The target is a DUF5376 family protein from Pseudomonadota, or possibly one domain of it.

Target sequence: MEIKFTTRFVEVWHKRIHDIEFEYNTEPINALYCYLRELSYNLEFAKEILSQLDSNKLFDIDFSSSYWGVDITDDKFKIYSLMDENDTENQTTLTKHEFRTVIFEWIAFLKNPPNEGYEKLVSMN

Its site spans helices bearing Trp13, Asn30, Cys34, Arg37 and Tyr41, strands bearing Arg8, Ile17 and Trp68, and loops bearing Tyr67, Met83, Asp84 and Asp87. The binder is a helical miniprotein of 77 residues.

Starting binder sequence: RLKFSELLEIAQEQVDKFIEELEEKKNKNLSDKEAVKKIEEAKEAVEKFKDQLKNVKNRSELFRVLQDFRDVLKFLQ

Modelled complex:
């Protein structure tokens, strides 16, 4: 799956933000979209997640954000809505490799200001 | 799974509740002109998000607008 990290001007707020575009805007991918957007306001949490993923220890933190839960089962990472936990169509499931790849690349992308034209293509393979 | 109308109603209630919280915060800080000005600017932005919610057509658009609203909440705190 191809992901484009980009920026968008939010007119009602008069601010440009880091944003994400997916090759296919399906209902399941929305969970990943929102989760990544939330991490942009808690970069230290995102870095801790990456540190946990790179350790060979059991995870000792909850990967859930304020609005999106993360369930980890047999090396599968399921992102789901805490507002509507029974909405199985609004869930993203990633392998550990895919989850680590997107978190790593998102952290790297967030290190630069969200200037117009700032983009990066990421492949989750 | 919640219906789109139910999810939209919950989102609108979250926005309305925050507007009420901003009004309460303003009333507690009336003597601080800088605080009042920031709260009035925040309230104007939140009212615009409320208007955006009225025109949301599907779940994907709803979550985008909600996330933009939550971005504003984070910077106001």
């Amino acid at each position: 799956m191809e992901i484009k990290f980009t920026t968008r001007f939010v007119e009602v707020w008069h601010k440009r933000i880091h944003d994400i575009e997916f090759e296919y805007n399906t209902e399941p991918i929305n969970a990943l979209y929102c989760y990544l957007r939330e991490l942009s306001y808690n970069l230290e949490f995102a870095k801790e997640i990456l540190s946990q993923l790179d350790s060979n220890k059991l995870f000792d933190i909850d990967f859930s954000s304020s609005y999106w839960g993360v369930d980890i089962t047999d090396d599968k990472f399921k992102i789901y809505s805490l507002m509507d936990e029974n909405d199985t169509e609004n869930q993203t499931t990633l392998t550990k490799h895919e989850f680590r790849t997107v978190i790593f690349e998102w952290i790297a992308f967030l290190k630069n200001p969200p200037n117009e034209g700032y983009e990066k293509l990421v492949s989750m393979n | 799974r919640l219906k789109f109308s139910e999810l939209l109603e919950i989102a609108q209630e979250q926005v309305d509740k925050f507007i009420e919280e901003l009004e309460e915060k303003k009333n507690k800080n009336l003597s601080d002109k800088e605080a009042v000005k920031k709260i009035e600017e925040a309230k104007e932005a939140v009212e615009k998000f409320k208007d955006q919610l009225k025109n949301v057509k599907n779940r994907s658009e709803l979550f985008r607008v909600l996330q933009d609203f939550r971005d504003v909440l984070k910077f106001l705190q």

All structures and binding outcomes here are computational estimates, and none has been measured. Each step swaps binder residues in the incumbent, the best design so far.

## Step 1: Position 67

Gln67, in the binder's third helix, rests against the target's Arg37. How would you characterise the impact of Gln67Ala on the bound state?

Prediction: It is stabilised, and the swap is kept. Alanine still meets Arg37, while the binder's Ser60 gains a hydrogen bond to target Asn30. A smaller side chain may let the helix settle better.

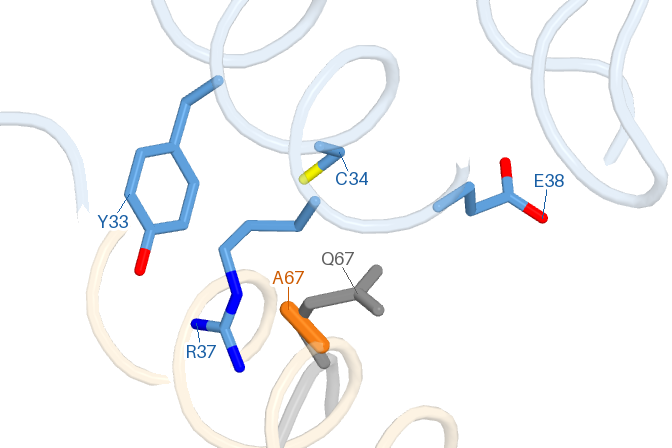
Gln67Ala beside target Cys34, Arg37 and Glu38, with the old side chain gray, the new one orange and the target blue. The close-ups each come from a single predicted structure, whose polar contacts are dashed; the description keeps to bonds found in a majority of the models.

## Step 2: Position 1

The binder's Arg1, in its opening loop, forms salt bridges with target Glu27, Asp87 and Glu89. Is Arg1Lys predicted to strengthen or weaken binding?

Prediction: It weakens it. Lysine keeps Asp87 and Glu89 but loses Glu27. In this incumbent, arginine's broader charged tip may span the acidic cluster better.

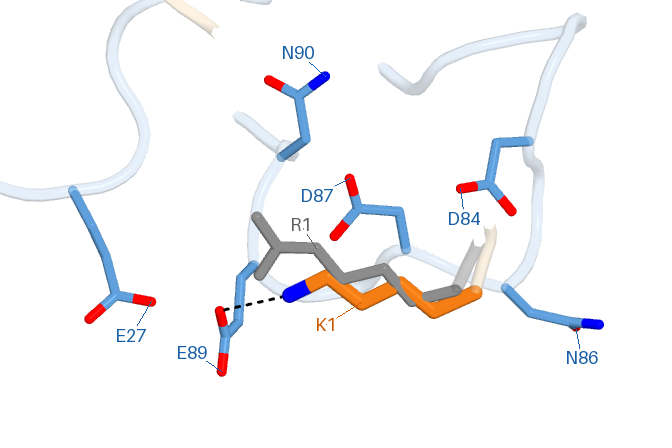
Arg1Lys with target Glu27, Asp87 and Glu89.

## Step 3: Positions 7, 59 and 72

The binder's Leu7, in the first helix, touches target Met83. In the third helix, Arg59 pairs with target Asp87 and Val72 meets target Trp13. How would binding shift with Leu7Phe + Arg59Lys + Val72Leu?

Prediction: It would likely weaken. Each replacement keeps its partner, but the binder's Arg1 loses Glu27. The bulkier hydrophobic residues might shift the fit, though no swap can be singled out.

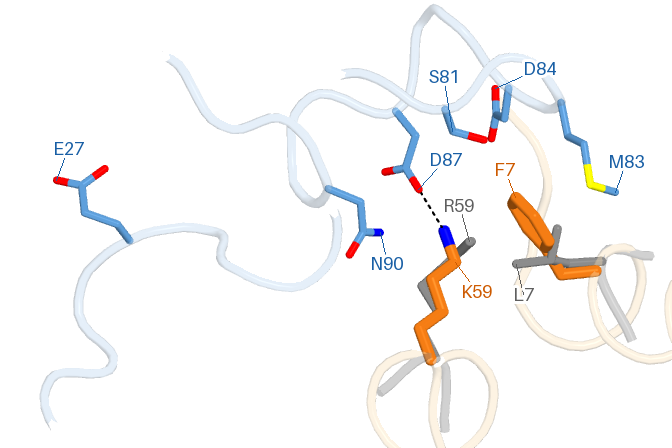
Arg59Lys and Leu7Phe with target Met83 and Asp87.

## Step 4: Position 75

Phe75, near the binder's end, lies against target Trp13 and Lys15. Judge Phe75Ser: does binding drop?

Prediction: No, it holds steady, and the incumbent stays. Serine only grazes Trp13, which suggests the ring contributes little here.

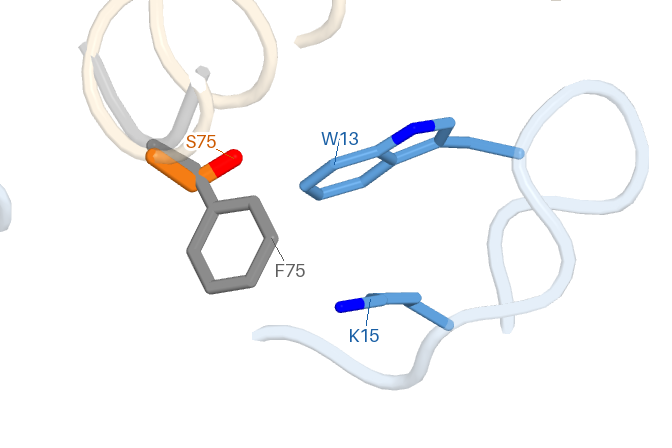
Phe75Ser with target Trp13 and Lys15.

## Step 5: Positions 59 and 75

The binder's Arg59 pairs with target Asp87, and Phe75 covers target Trp13 and Lys15. What does Arg59Pro + Phe75Leu do to the bound state?

Prediction: It is greatly destabilised, and the binder cannot be placed reliably. Since position 75 tolerates serine, suspicion falls on proline, which removes a charge and can distort a helix.

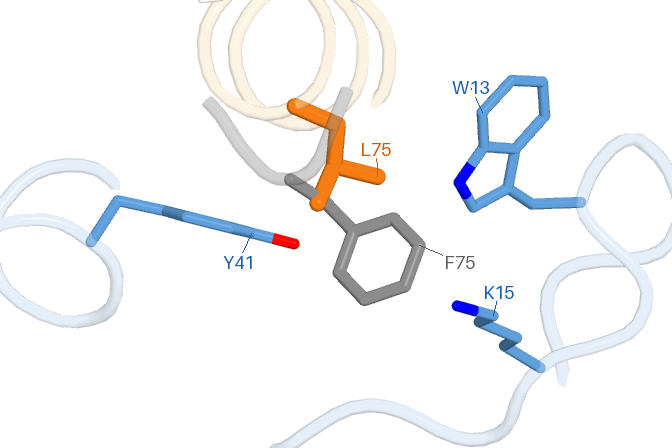
Phe75Leu with target Trp13, Lys15 and Tyr41.

## Step 6: Position 14

Gln14, in the binder's first helix, just brushes target Met83. Should Gln14Val strengthen or weaken binding?

Prediction: It weakens it sharply. Valine finds no lasting partner, and the binder's Leu7 and Ile10 leave Met83. So faint an original contact hardly explains this; valine's poor fit to helices may play a part.

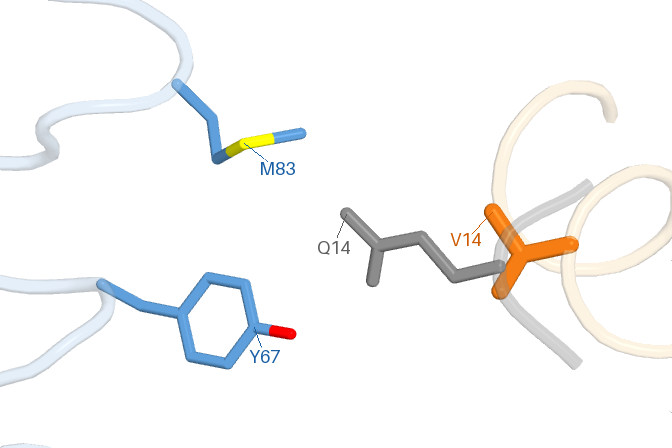
Gln14Val with target Tyr67 and Met83.

## Step 7: Position 1

The binder's Arg1 bridges to target Glu27, Asp87 and Glu89. How would binding shift if it took on Arg1Ser?

Prediction: It would likely weaken a great deal. Serine only skims target Asp84 and Asp87, and the binder's Ser60 loses its bond to target Asn30. The salt bridges are probably missed because nothing in this variant compensates.

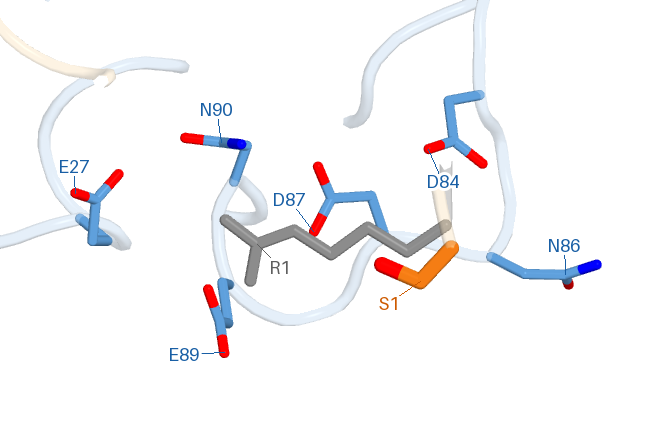
Arg1Ser with target Glu27, Asp84, Asp87 and Glu89.

## Step 8: Position 2

Leu2, in the binder's opening loop, touches target Asp84 and hydrogen-bonds to it through the backbone. Judge Leu2Phe: does binding fall?

Prediction: No, it stays about level, and leucine remains. Phenylalanine preserves both interactions, plausibly because a backbone bond depends little on the side chain.

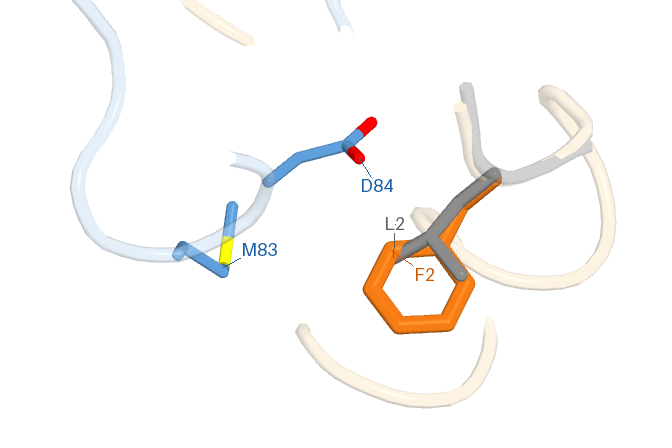
Leu2Phe with target Met83 and Asp84.

## Step 9: Positions 1, 70 and 72

The binder's Arg1 engages the target's acidic cluster, while Arg70 and Val72 meet target Tyr67 and Trp13 respectively. How does Arg1Gln + Arg70Ser + Val72Thr affect the bound state?

Prediction: It is severely destabilised, with no dependable binding arrangement. Losing charge and nonpolar surface together may be too much.

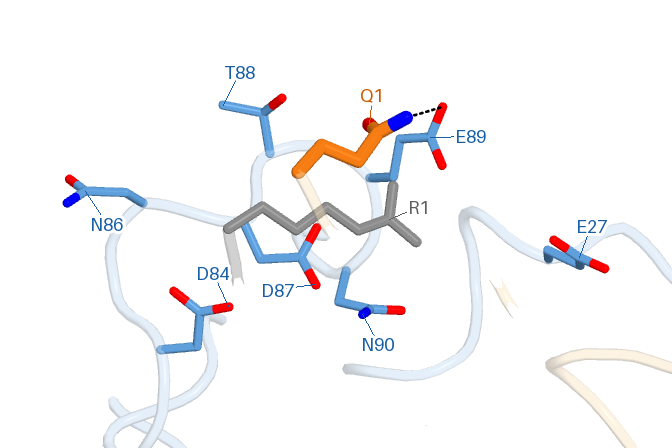
Arg1Gln with target Glu27, Asp87 and Glu89.

## Step 10: Positions 63, 70 and 75

In the binder's third helix, Phe63 sits among target Asn30, Cys34, Trp68 and Asn90. Arg70 touches target Tyr67, and Phe75 meets target Trp13 and Lys15. Is Phe63Leu + Arg70Leu + Phe75Ser expected to strengthen or weaken binding?

Prediction: Neither, so the incumbent stands. The binder's Leu63 keeps only Asn30 and Cys34, and Ser75 makes little contact, but Leu70 adds target Tyr41. Gains and losses may cancel.

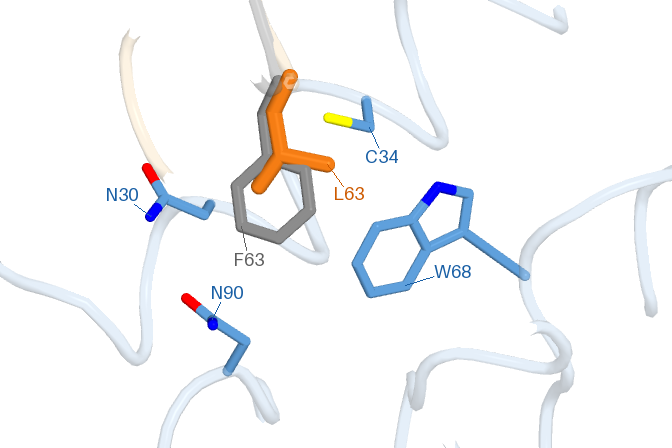
Phe63Leu with target Asn30, Cys34, Trp68 and Asn90.

## Step 11: Positions 59, 71 and 74

The binder's Arg59 pairs with target Asp87 and Asp71 with target Arg37. Both Asp71 and Lys74 touch target Tyr41. How would binding shift with Arg59Lys + Asp71Tyr + Lys74His?

Prediction: It would probably strengthen, and all three swaps carry forward. Lys59 keeps Asp87, His74 keeps Tyr41, and Tyr71 gives up the salt bridge to lie against target Ile17 and Tyr41. Rings may suit this largely nonpolar patch, although the credit cannot be divided.

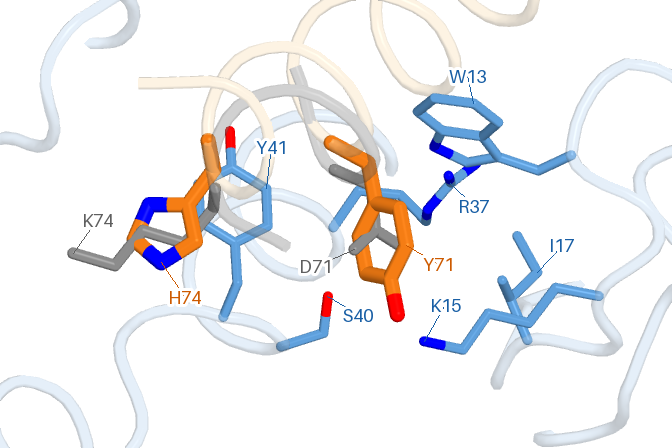
Asp71Tyr and Lys74His with target Ile17, Arg37 and Tyr41.

## Step 12: Positions 68, 72 and 74

The binder's Asp68 forms salt bridges with target Arg8 and Arg37. Val72 touches target Trp13, and His74 target Tyr41. Judge Asp68Phe + Val72Ile + His74Met: does binding drop?

Prediction: Yes, steeply. Ile72 and Met74 keep their partners, while Phe68 meets target Val10 and Ile17. Leaving the arginines without their acidic partner is a likely cost.

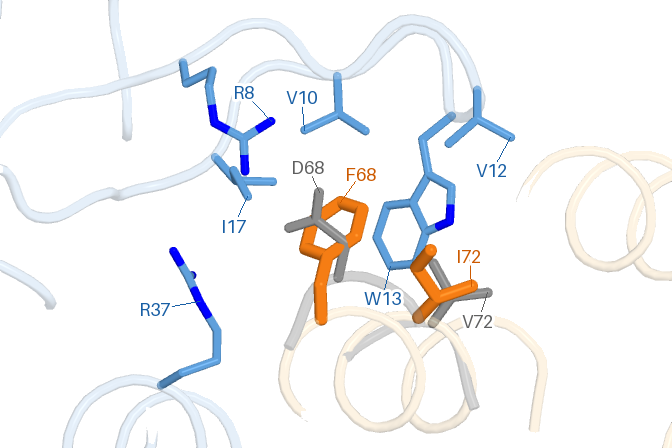
Asp68Phe and Val72Ile with target Arg8, Val10, Trp13 and Arg37.

## Step 13: Positions 1, 63 and 70

The binder's Arg1 now touches target Asp87 and pairs with Glu89. Phe63 occupies the pocket by target Trp68, and Arg70 meets target Tyr67. What is the impact of Arg1Leu + Phe63Leu + Arg70Asp on the bound state?

Prediction: It is strongly destabilised. Leu1 loses the salt bridge, Leu63 loses target Cys34 and Asn90, and Asp70 moves to target Tyr41. An acid may be poorly suited to these aromatic neighbours, but the causes are entangled.

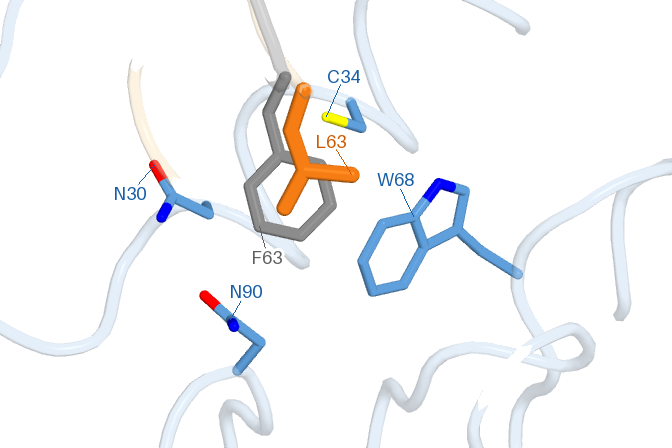
Phe63Leu with target Asn30, Cys34, Trp68 and Asn90.

## Step 14: Position 59

The binder's Lys59 holds a salt bridge to target Asp87. Is Lys59Asn predicted to strengthen or weaken binding?

Prediction: It weakens it. Asparagine only brushes target Glu27, Asn30 and Asn90, and the binder's Ser60 loses its hydrogen bond. This position appears to need a long, positive side chain.

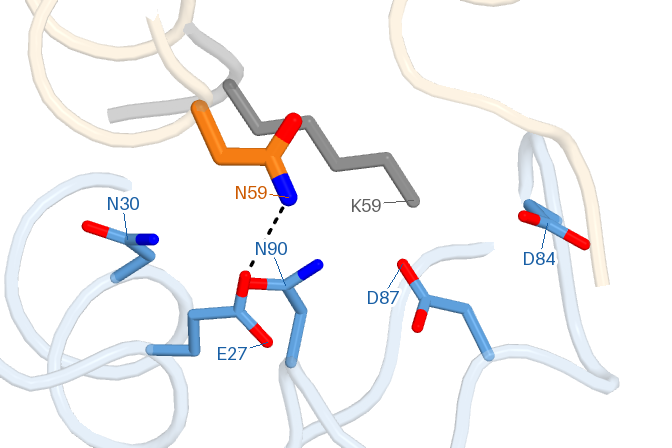
Lys59Asn with target Glu27, Asn30, Asp87 and Asn90.

## Step 15: Positions 63, 64 and 70

The binder's Phe63 nestles by target Cys34 and Trp68, Arg64 lies against target Arg8, and Arg70 against target Tyr67. How would binding shift with Phe63Tyr + Arg64Ala + Arg70Ala?

Prediction: It would likely weaken. Tyr63 hydrogen-bonds to target Ser81 but leaves Asn30 and Cys34. Ala64 meets target Ile29, and Ala70 target Glu38 and Tyr41. These changed partners suggest a helix nudged out of position.

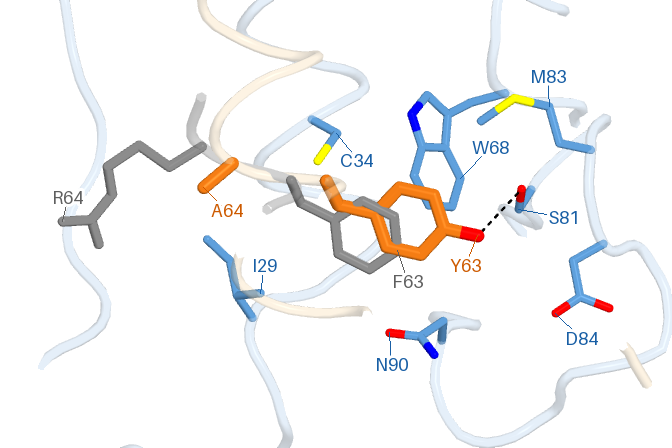
Phe63Tyr and Arg64Ala with target Ile29, Cys34, Trp68 and Ser81.

## Step 16: Positions 49, 63 and 67

Phe49, in the binder's second helix, touches target Val12. Phe63 fills the pocket by target Trp68, and Ala67 meets target Arg37. Judge Phe49Tyr + Phe63Ser + Ala67Tyr: does binding drop?

Prediction: Yes, by a wide margin. New hydrogen bonds link the binder's Tyr49 to target Trp13, Ser63 to target Asn30, and the binder's Tyr67 to target Arg37, Glu38 and Trp68. They probably cannot offset an emptied pocket and added bulk at position 67.

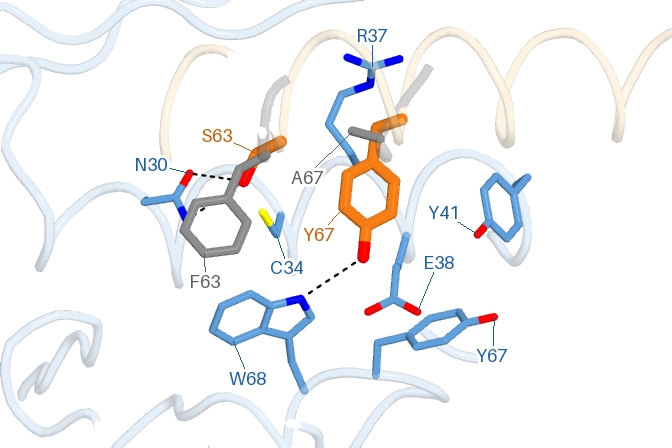
Ala67Tyr and Phe63Ser with target Asn30, Arg37, Glu38 and Trp68.

## Step 17: Positions 1 and 70

The binder's Arg1 contacts target Asp87 and Glu89, and Arg70 leans on target Tyr67. How would you characterise the effect of Arg1Gly + Arg70Trp on the bound state?

Prediction: It is stabilised, and both swaps are kept. Glycine makes only faint contact, but Trp70 spreads across target Cys34, Tyr67 and Met83, and the binder's Leu7 and Leu66 also reach Met83. This hydrophobic packing may outweigh the lost salt bridge, though neither swap is tested alone.

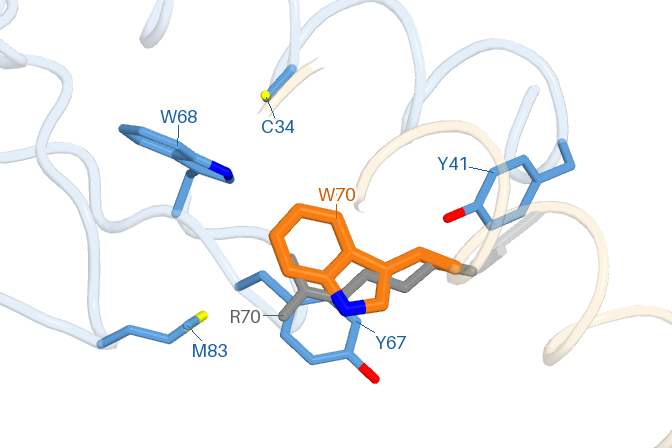
Arg70Trp with target Cys34, Tyr67 and Met83.

## Step 18: Positions 1, 63 and 73

The binder's Gly1 skims the target's Asp87 loop, Phe63 sits by target Trp68, and Leu73 grazes target Tyr67. Should Gly1Asn + Phe63Ser + Leu73Val strengthen or weaken binding?

Prediction: It weakens it. Asn1 touches Asp87, Val73 has no stable partner, and Ser63 offers just a hydrogen bond to target Asn30. The binder's Trp70 also loses target Cys34. The missing ring at position 63 is again a plausible cause.

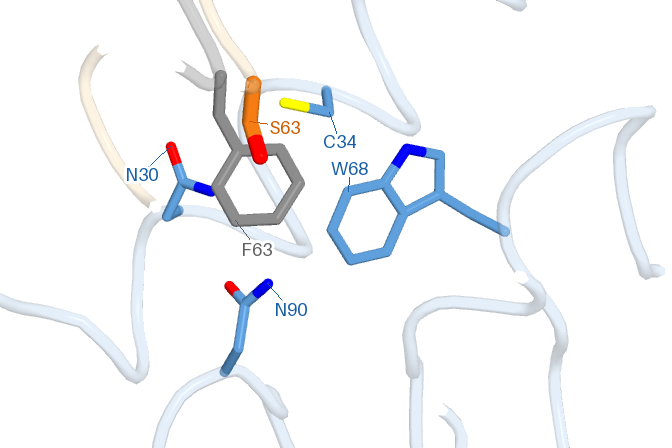
Phe63Ser with target Asn30, Cys34, Trp68 and Asn90.

## Step 19: Positions 14 and 72

The binder's Gln14 lightly contacts target Met83, and Val72 rests on target Trp13. How would binding shift with Gln14Glu + Val72Ile?

Prediction: It would likely weaken. Ile72 keeps Trp13, but Glu14 makes no steady contact, and the binder's Ile10 and Leu66 leave Met83. Either swap could be disturbing the fit indirectly.

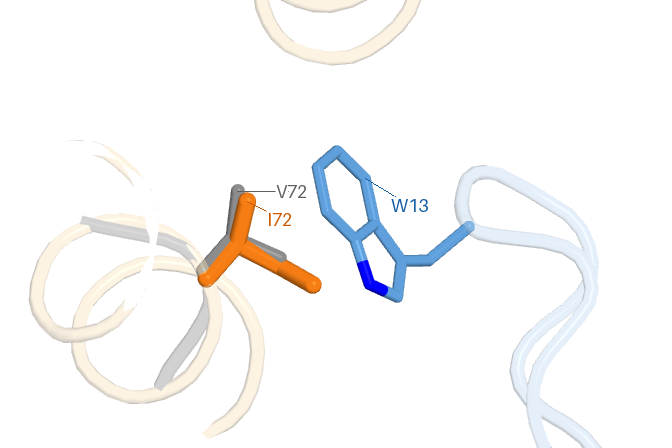
Val72Ile with target Trp13.

## What the target wants

The best design comes from step 17 and carries Arg1Gly + Arg59Lys + Gln67Ala + Arg70Trp + Asp71Tyr + Lys74His. It is predicted to bind far better than the starting design, with a confidently modelled interface.

Final binder sequence: GLKFSELLEIAQEQVDKFIEELEEKKNKNLSDKEAVKKIEEAKEAVEKFKDQLKNVKNKSELFRVLADFWYVLHFLQ

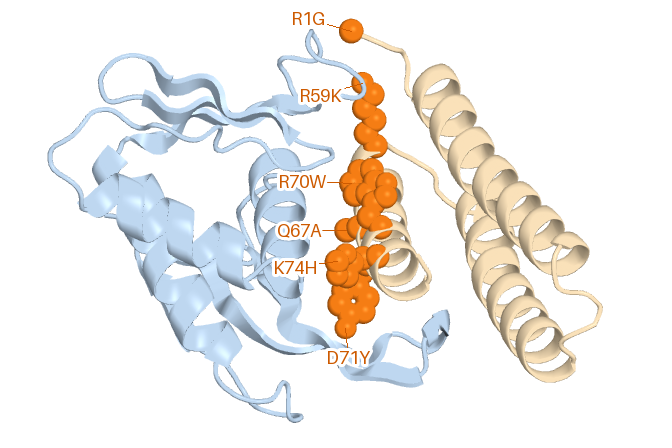
The final complex, with the target pale blue, the binder pale orange and the changed side chains as orange spheres.

The binder's third helix carries most of the interface. The predictions favor a small residue at position 67 and aromatic side chains around it: Phe63 by target Cys34 and Trp68, Trp70 over target Tyr67 and Met83, and Tyr71 and His74 against target Tyr41. The evidence for these rings comes from combined swaps.

The predictions also favor a positive residue at binder position 59 for target Asp87, and keeping the binder's Asp68 for target Arg8 and Arg37. The binder's Arg1 helps early on but can be given up alongside Trp70, while positions 2 and 75 tolerate the single swaps tried.

Changes to avoid include proline or asparagine at 59, serine at 63, and polar contacts bought at the expense of packing. The binder's Gln14 and Val72 are best left alone, since every variant altering either is predicted to bind less well.